The binder covers a mostly helical face of a phosphopantetheine attachment site domain from Actinomycetes, a surface of aromatic, aliphatic and charged side chains bordered by loops. It is a nanobody, and both chains are numbered sequentially, without an antibody numbering scheme.

Target sequence: MIDTSTGSTPQPAFDPAPRQPTAESLARWLVQHVAAYTRLSADAIDRTAPLTGYGLDSVAALSLCGDIEDEFDLAVEPTVAWDHPTVEALVAYLLDALGPRPETA

Starting nanobody: QVQLVESGGGLVQSGDSLRLSCTASGRTFSKLVLGWYRQAPGKRRELVADIFSRGSKYYADSVKGRFTISRDNTKDTVYLQMNSLKPEDTAVYYCNAEDIRERADYWGKGTQVTVSS

Here is the predicted structure of the unmutated complex.
Amino acid sequence: MIDTSTGSTPQPAFDPAPRQPTAESLARWLVQHVAAYTRLSADAIDRTAPLTGYGLDSVAALSLCGDIEDEFDLAVEPTVAWDHPTVEALVAYLLDALGPRPETA
Amino acid sequence: QVQLVESGGGLVQSGDSLRLSCTASGRTFSKLVLGWYRQAPGKRRELVADIFSRGSKYYADSVKGRFTISRDNTKDTVYLQMNSLKPEDTAVYYCNAEDIRERADYWGKGTQVTVSS
């Protein structure tokens, strides 16, 4: 079988619209960590605003670098939060460091 | 490749609790970002909660305070504890696993949760 019904009857319980791009996961993760380091609500963190505007100091920036390496197994420069000073810029940098999305199979 | 199997859905009444489970197989579970999405009839699939490998968690505003995500890496399982259920929580709930390093994600087939008033 199985089931022509397996292949021929779309189940209402399954919708194959994947909406989990790596960029969005990285952005959510970064916002949560910046919010934690600065003692702000995650809702207060604008992904396009400079992180220094939230009071992210050099100790927090180094902590972010270490947390990125621990979470994502990426080697990043200790200056990463200064070189890429917004959540959006950090996401772009990290995506480049991760390499292209595997397209085939 | 990661295969995900959800369980724990069902029909409950408003105010009840339900616990969803999702068991993964096929690669190192502890490195994955694990999440629950839901899709109600006629609506887009939305992220409900996720949990990163080191425990950082996110919740949608509509479920904060009522739902709790957790993971048990020894059982390769992620859980969604859903308390104080409301009719608007009715949806198919999908497990998602994302391998950030490999830029790949995997989906379960979903489990129906129906909350009657």

All structures and binding outcomes here are computational estimates, and none has been measured. Each candidate is compared with its parent, the best design so far.

In the presence of F52Y+I100V, predicted binding appears unaffected. In CDR2, Phe52 rests against the target's Ser25, Trp29, Glu71 and Phe72; tyrosine keeps the first two and hydrogen-bonds to the Ser25 backbone. In CDR3, Ile100 reaches the target's Thr22, Phe72 and Leu98, valine only Phe72. The new bond may offset the lost packing. The parent stays.

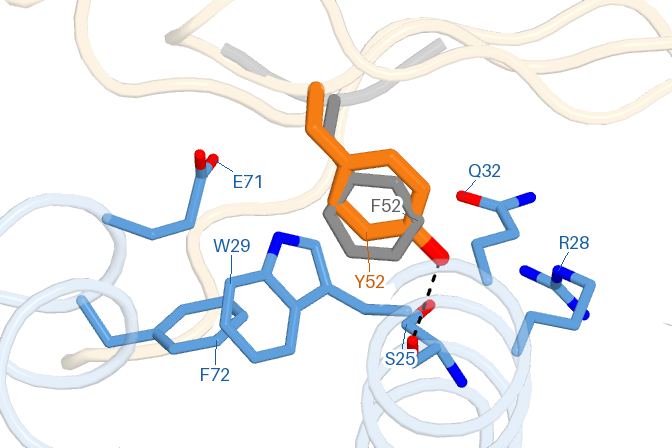
F52Y beside the target's Ser25, Trp29, Glu71 and Phe72, with the old side chain gray, the new one orange and target residues blue. These views use one predicted model apiece and draw its polar contacts as dashes; the discussion ignores those that don't recur across predictions.

After S53N+R101G, the modelled binder holds on more loosely than the parent. Asn53 keeps the backbone hydrogen bond to the target's Glu71 but loses serine's second bond, while glycine gives up the binder arginine's packing against the target's Leu74. Either loss could be responsible.

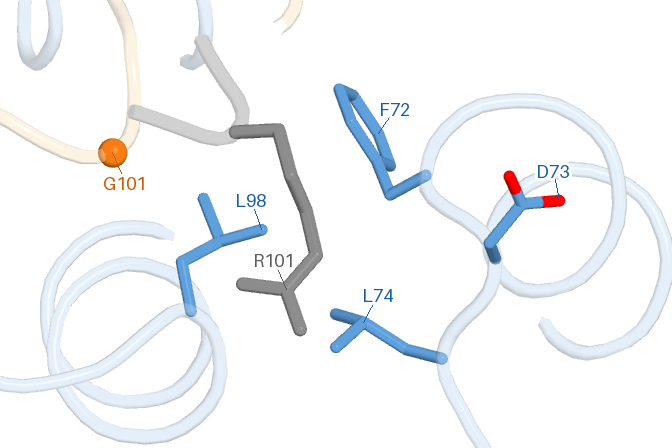
R101G near the target's Phe72, Asp73, Leu74 and Leu98.

Given I100V+R103S, the candidate is expected to fall short of the parent. Valine keeps isoleucine's partners this time, though the pose moves. Arg103 in CDR3 lies along the target's Leu98 and Arg101 and hydrogen-bonds to its Gly99 backbone; serine makes no lasting contact, which seems the likelier cost.

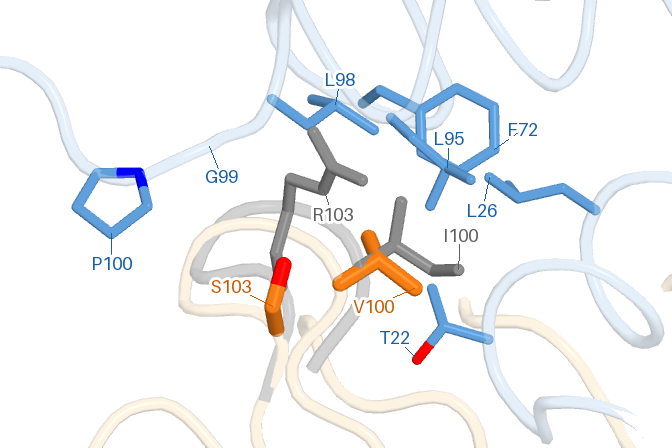
I100V+R103S with the target's Thr22, Phe72, Leu98 and Gly99.

For the S56T candidate, predicted binding grows stronger. Ser56 in CDR2 only grazes the target's Trp29, Gln32 and His33, whereas threonine packs against the first two and hydrogen-bonds to the third. The extra methyl group probably fills space while the hydroxyl stays available. This becomes the parent.

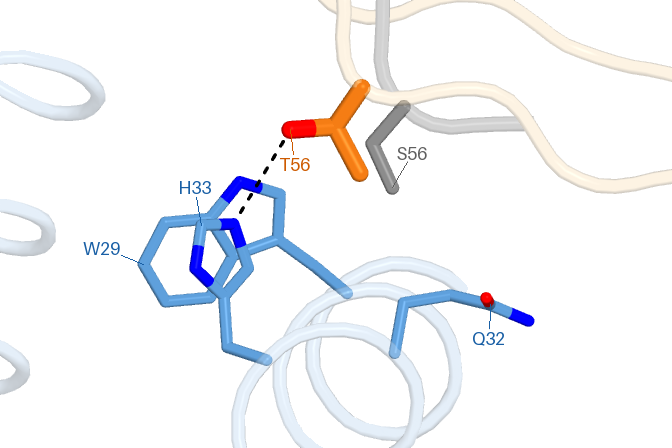
S56T with the target's Trp29, Gln32 and His33.

Should the binder carry R54K+R103Y, its predicted affinity will fall. Lys54 in CDR2 stays on the target's Glu71 but leaves Asp70. Tyr103 retains packing on the target's Leu98 and Arg101, but loses Thr22 and Pro102 and trades the Gly99 backbone bond for one to Leu95. Shorter reach at either position may matter.

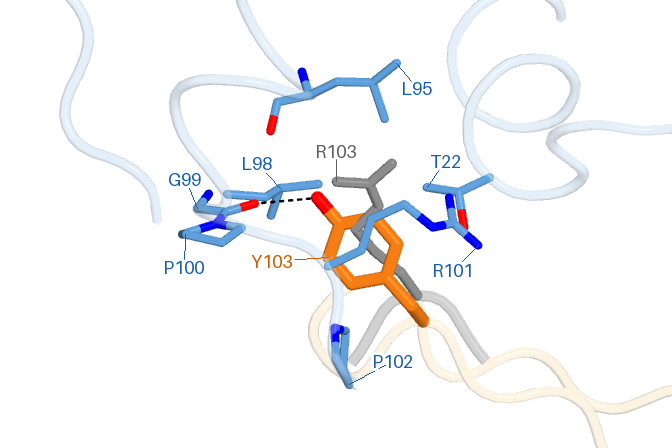
R103Y among the target's Leu95, Leu98, Gly99, Arg101 and Pro102.

With F52L+E102L, computed binding appears greatly diminished. Leu52 abandons all the phenylalanine's partners for the target's Arg28, the pose slips, and the binder's Ser53 and Thr56 each lose a hydrogen bond. Binder position 102 merely brushes the target's Pro102 either way, so suspicion falls on the missing ring.

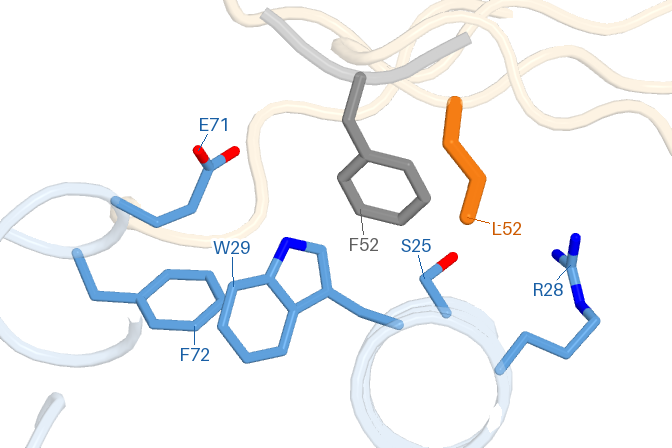
F52L with the target's Ser25, Arg28, Trp29, Glu71 and Phe72.

After E102L alone, the modelled binder holds on about as tightly as the parent. This CDR3 side chain remains at the fringe, near the target's Pro102. That points to F52L as the source of the previous loss. The parent is unchanged.

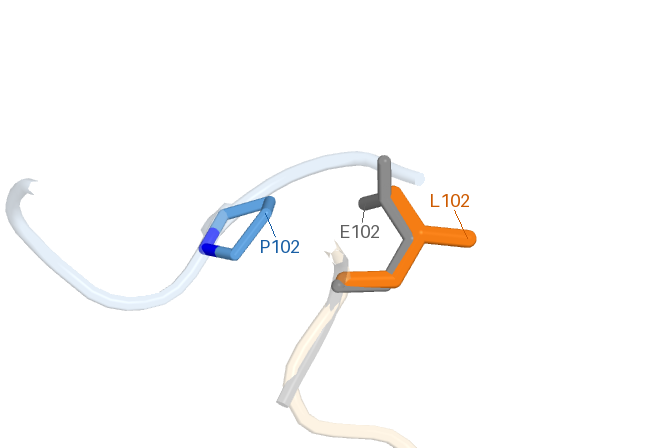
E102L near the target's Pro102.

Given R103D+Y106Q, the candidate is expected to fall far short of the parent. Asp103 hydrogen-bonds to the target's Thr22 but surrenders arginine's contacts from Leu98 to Pro102, and the binder's Thr56 loses its bond to the target's His33. Binder position 106 has no stable contact before or after, so the short acid is the likelier cause.

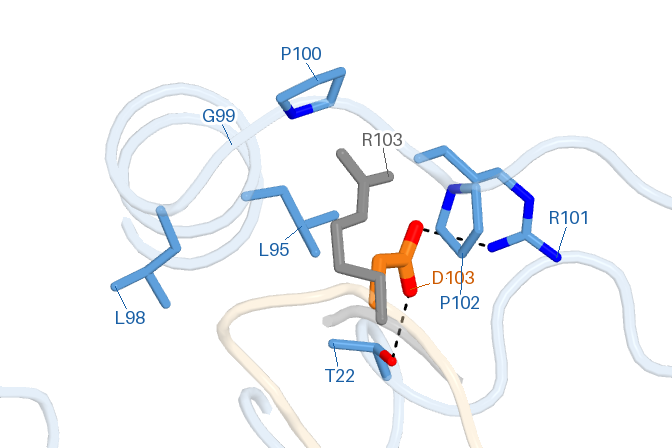
R103D with the target's Thr22, Leu98, Gly99, Arg101 and Pro102.

For the R101Q+R103S candidate, predicted binding weakens. The binder's Gln101 turns a glancing contact into a hydrogen bond with the target's Phe72 backbone, but Ser103 only skims the target's Thr22, and the pose changes. The new bond apparently cannot make up for Arg103's reach.

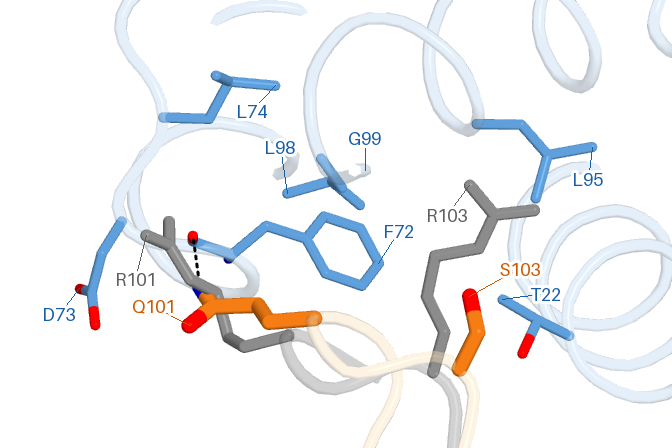
R101Q+R103S with the target's Thr22, Phe72, Leu74 and Leu98.

Should the binder carry R54G, its predicted affinity will hold steady. Packing against the target's Asp70 and Glu71 disappears, while the backbone hydrogen bond to Glu71 survives. Despite its acidic neighbours, the arginine side chain seems dispensable. The parent is retained.

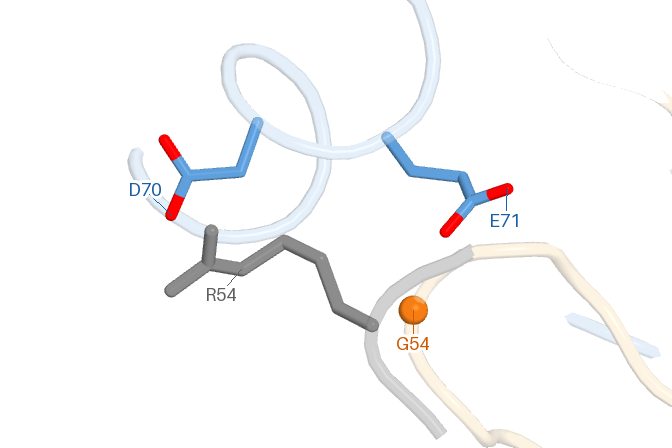
R54G beside the target's Asp70 and Glu71.

In the presence of R54S+A104V, predicted binding appears diminished. Ser54 hydrogen-bonds to the target's Glu71, but the backbone bond and packing go, and the binder resettles. Position 104 in CDR3 has no persistent contact with either side chain. Since glycine is tolerated at 54, lost packing alone is an unlikely explanation.

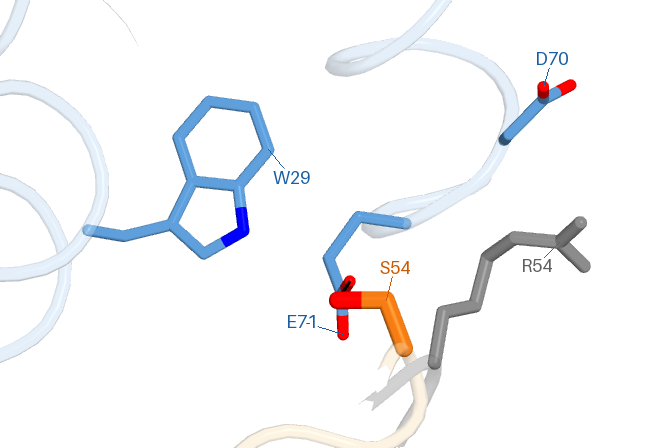
R54S with the target's Trp29, Asp70 and Glu71.

After V33L+D105E, the modelled binder holds on more tightly than the parent. Asp105 in CDR3 hardly reaches the target's Pro21; glutamate, one carbon longer, packs against it and forms a salt bridge with the target's Arg19. Leu33 in CDR1 comes lightly against the target's Ser25 and Arg28. The pose adjusts, costing Phe52 and Ile100 some packing. The salt bridge is a plausible explanation, though neither replacement is tested alone. Both carry forward.

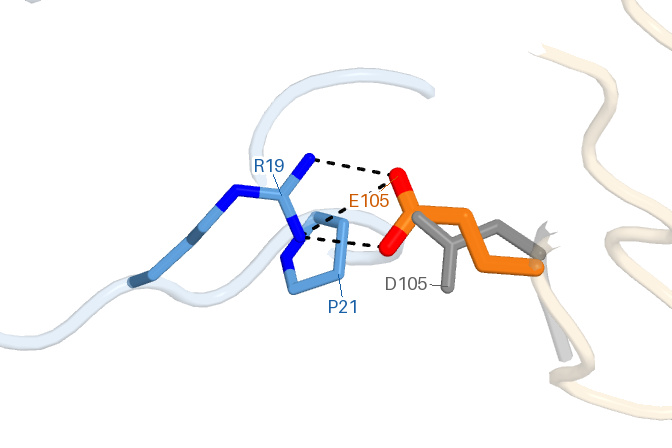
D105E with the target's Arg19 and Pro21, the old binder laid onto the new pose.

Given T28G, the candidate is expected to equal the parent. Neither residue at this CDR1 position engages the target consistently, and a salt bridge from the binder's Lys31 to the target's Asp73 vanishes at no evident cost. Thr28 stays.

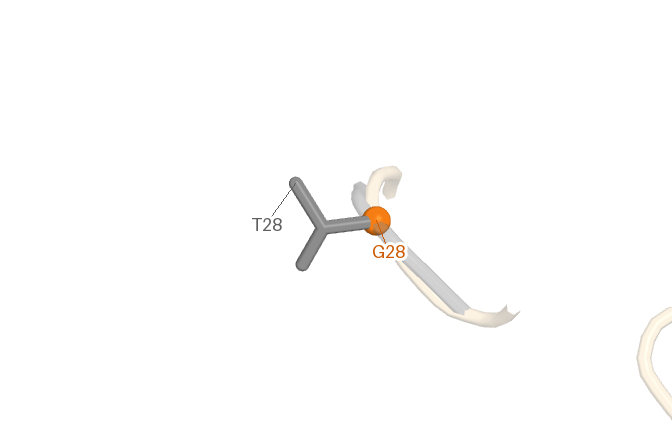
T28G, the old binder laid onto the new pose, with no target residue close enough to draw.

For the S53A+Y58W candidate, predicted binding strengthens. Ala53 keeps only the backbone bond to the target's Glu71, and Trp58 in CDR2 lies against the target's Arg28 as tyrosine does. A broader ring may suit the flat guanidinium group, but the contacts do not really explain the gain. This is the new parent.

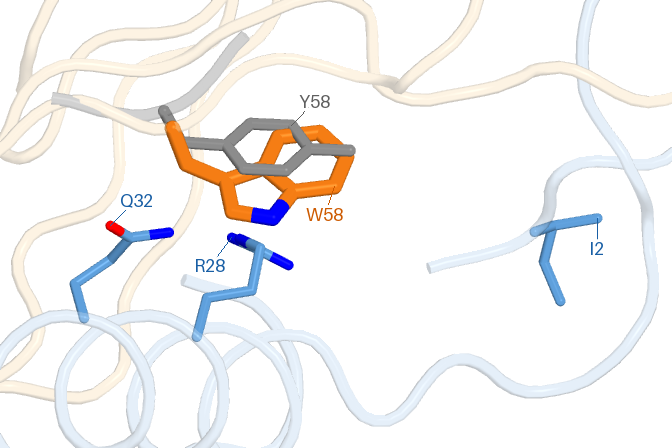
Y58W with the target's Ile2, Arg28 and Gln32.

Should the binder carry F52Q, its predicted affinity will fall sharply. Phe52 packs against the target's Ser25, Trp29 and Glu71, whereas with glutamine the complex cannot be placed reliably. Together with the leucine result, this suggests the site needs an aromatic ring.

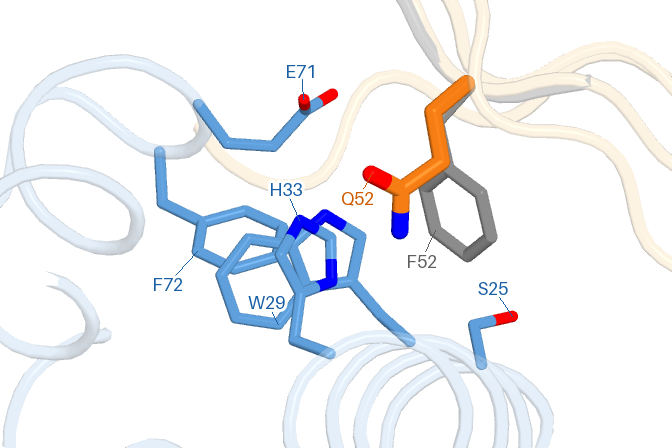
F52Q, laid onto the earlier design's pose, near the target's Ser25, Trp29 and Glu71.

In the presence of I100A, computed binding appears much diminished. Isoleucine sits against the target's Phe72, which alanine scarcely reaches. The binder shifts, its Glu98 loses hydrogen bonds to the target's Thr22, and the Glu105 salt bridge breaks. Hydrophobic bulk here probably holds CDR3 in place.

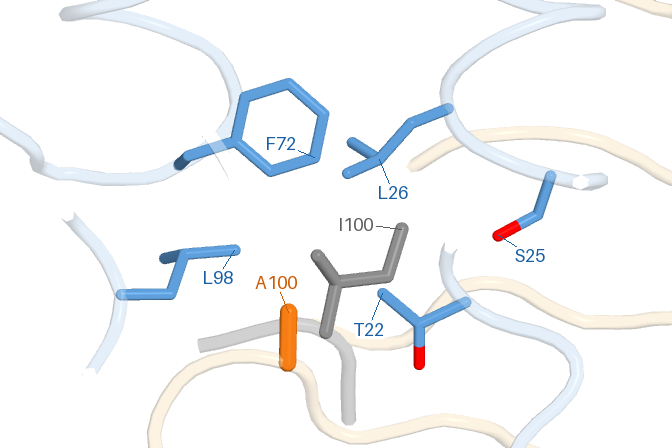
I100A with the target's Thr22, Leu26, Phe72 and Leu98.

After R54T+I100Y, the modelled binder holds on more loosely than the parent. Thr54 keeps its packing and gains hydrogen bonds to the target's Glu71. Tyr100 extends beyond the target's Phe72 to Thr22, Leu26 and Leu98, and bonds to Ser25. Yet the pose moves, pulling Thr56 off the target's Trp29 and Glu105 off its Arg19. The ring may be too large, gaining local contacts at the expense of distant ones.

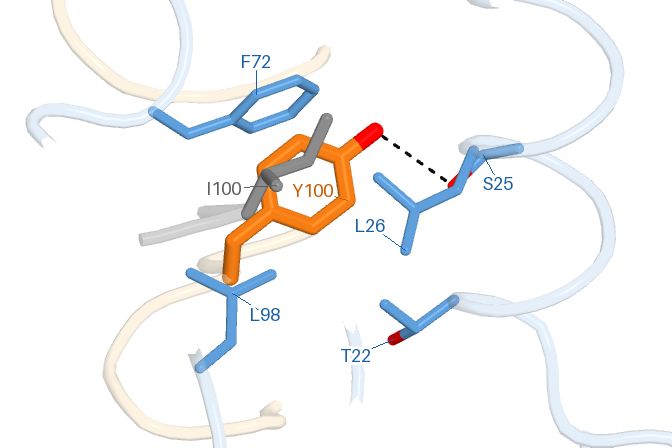
I100Y among the target's Thr22, Ser25, Leu26, Phe72 and Leu98.

Given F52Y+A104D, the candidate is expected to match the parent. Tyr52 keeps its ring against the target's Ser25 and Trp29, exchanging Glu71 packing for hydrogen bonds to their backbones, while Asp104 just brushes the target's Pro102. Neither replacement is kept.

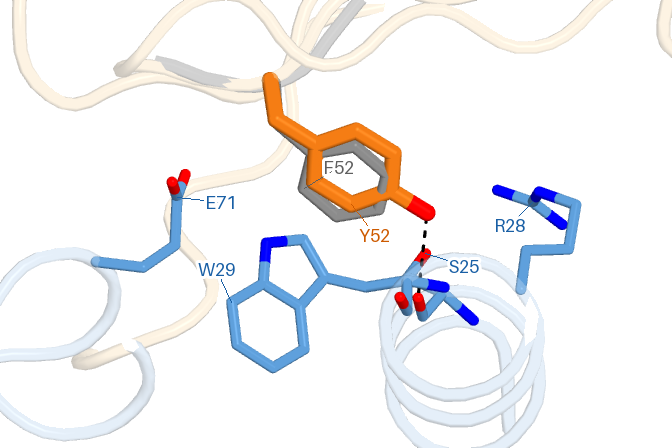
F52Y with the target's Ser25, Arg28, Trp29 and Glu71.

The best design overall carries V33L+S53A+S56T+Y58W+D105E. It has a confidently modelled interface and is predicted to bind far better than the starting nanobody.

Final sequence: QVQLVESGGGLVQSGDSLRLSCTASGRTFSKLLLGWYRQAPGKRRELVADIFARGTKWYADSVKGRFTISRDNTKDTVYLQMNSLKPEDTAVYYCNAEDIRERAEYWGKGTQVTVSS

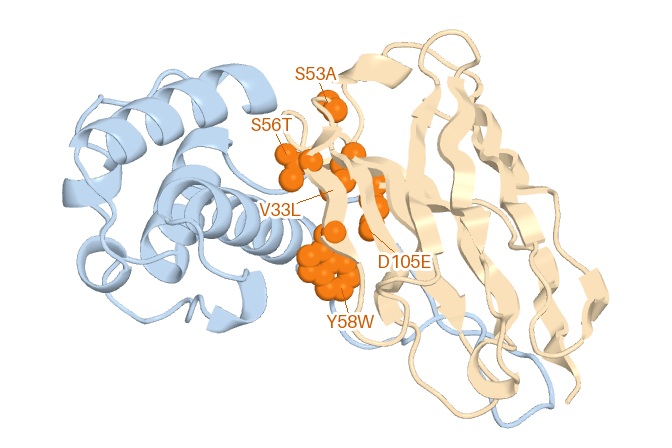
The whole final complex, target pale blue and binder pale orange, with side chains that differ from the start as orange spheres.

Against this target, the predictions favor an aromatic ring at binder position 52, facing the target's Ser25 and Trp29, and a medium-sized branched side chain at 100, facing its Phe72. Threonine is preferred at 56, against the target's Trp29 and Gln32. Arginine seems to suit 103, reaching the target's Gly99 to Pro102, although it is only ever replaced alongside another residue. Glu105 with Leu33, and Trp58 with Ala53, are favored as pairs, addressing the target's Arg19 and Arg28 respectively. The binder's Asp50 and Glu98, never varied, supply a salt bridge to the target's Arg28 and hydrogen bonds to its Thr22 and Ser25.

Binder positions 28 and 102 look permissive, and 54 tolerates glycine. The predictions argue against losing the ring at 52, alanine at 100 and, less certainly, tyrosine at 100 or a short side chain at 103.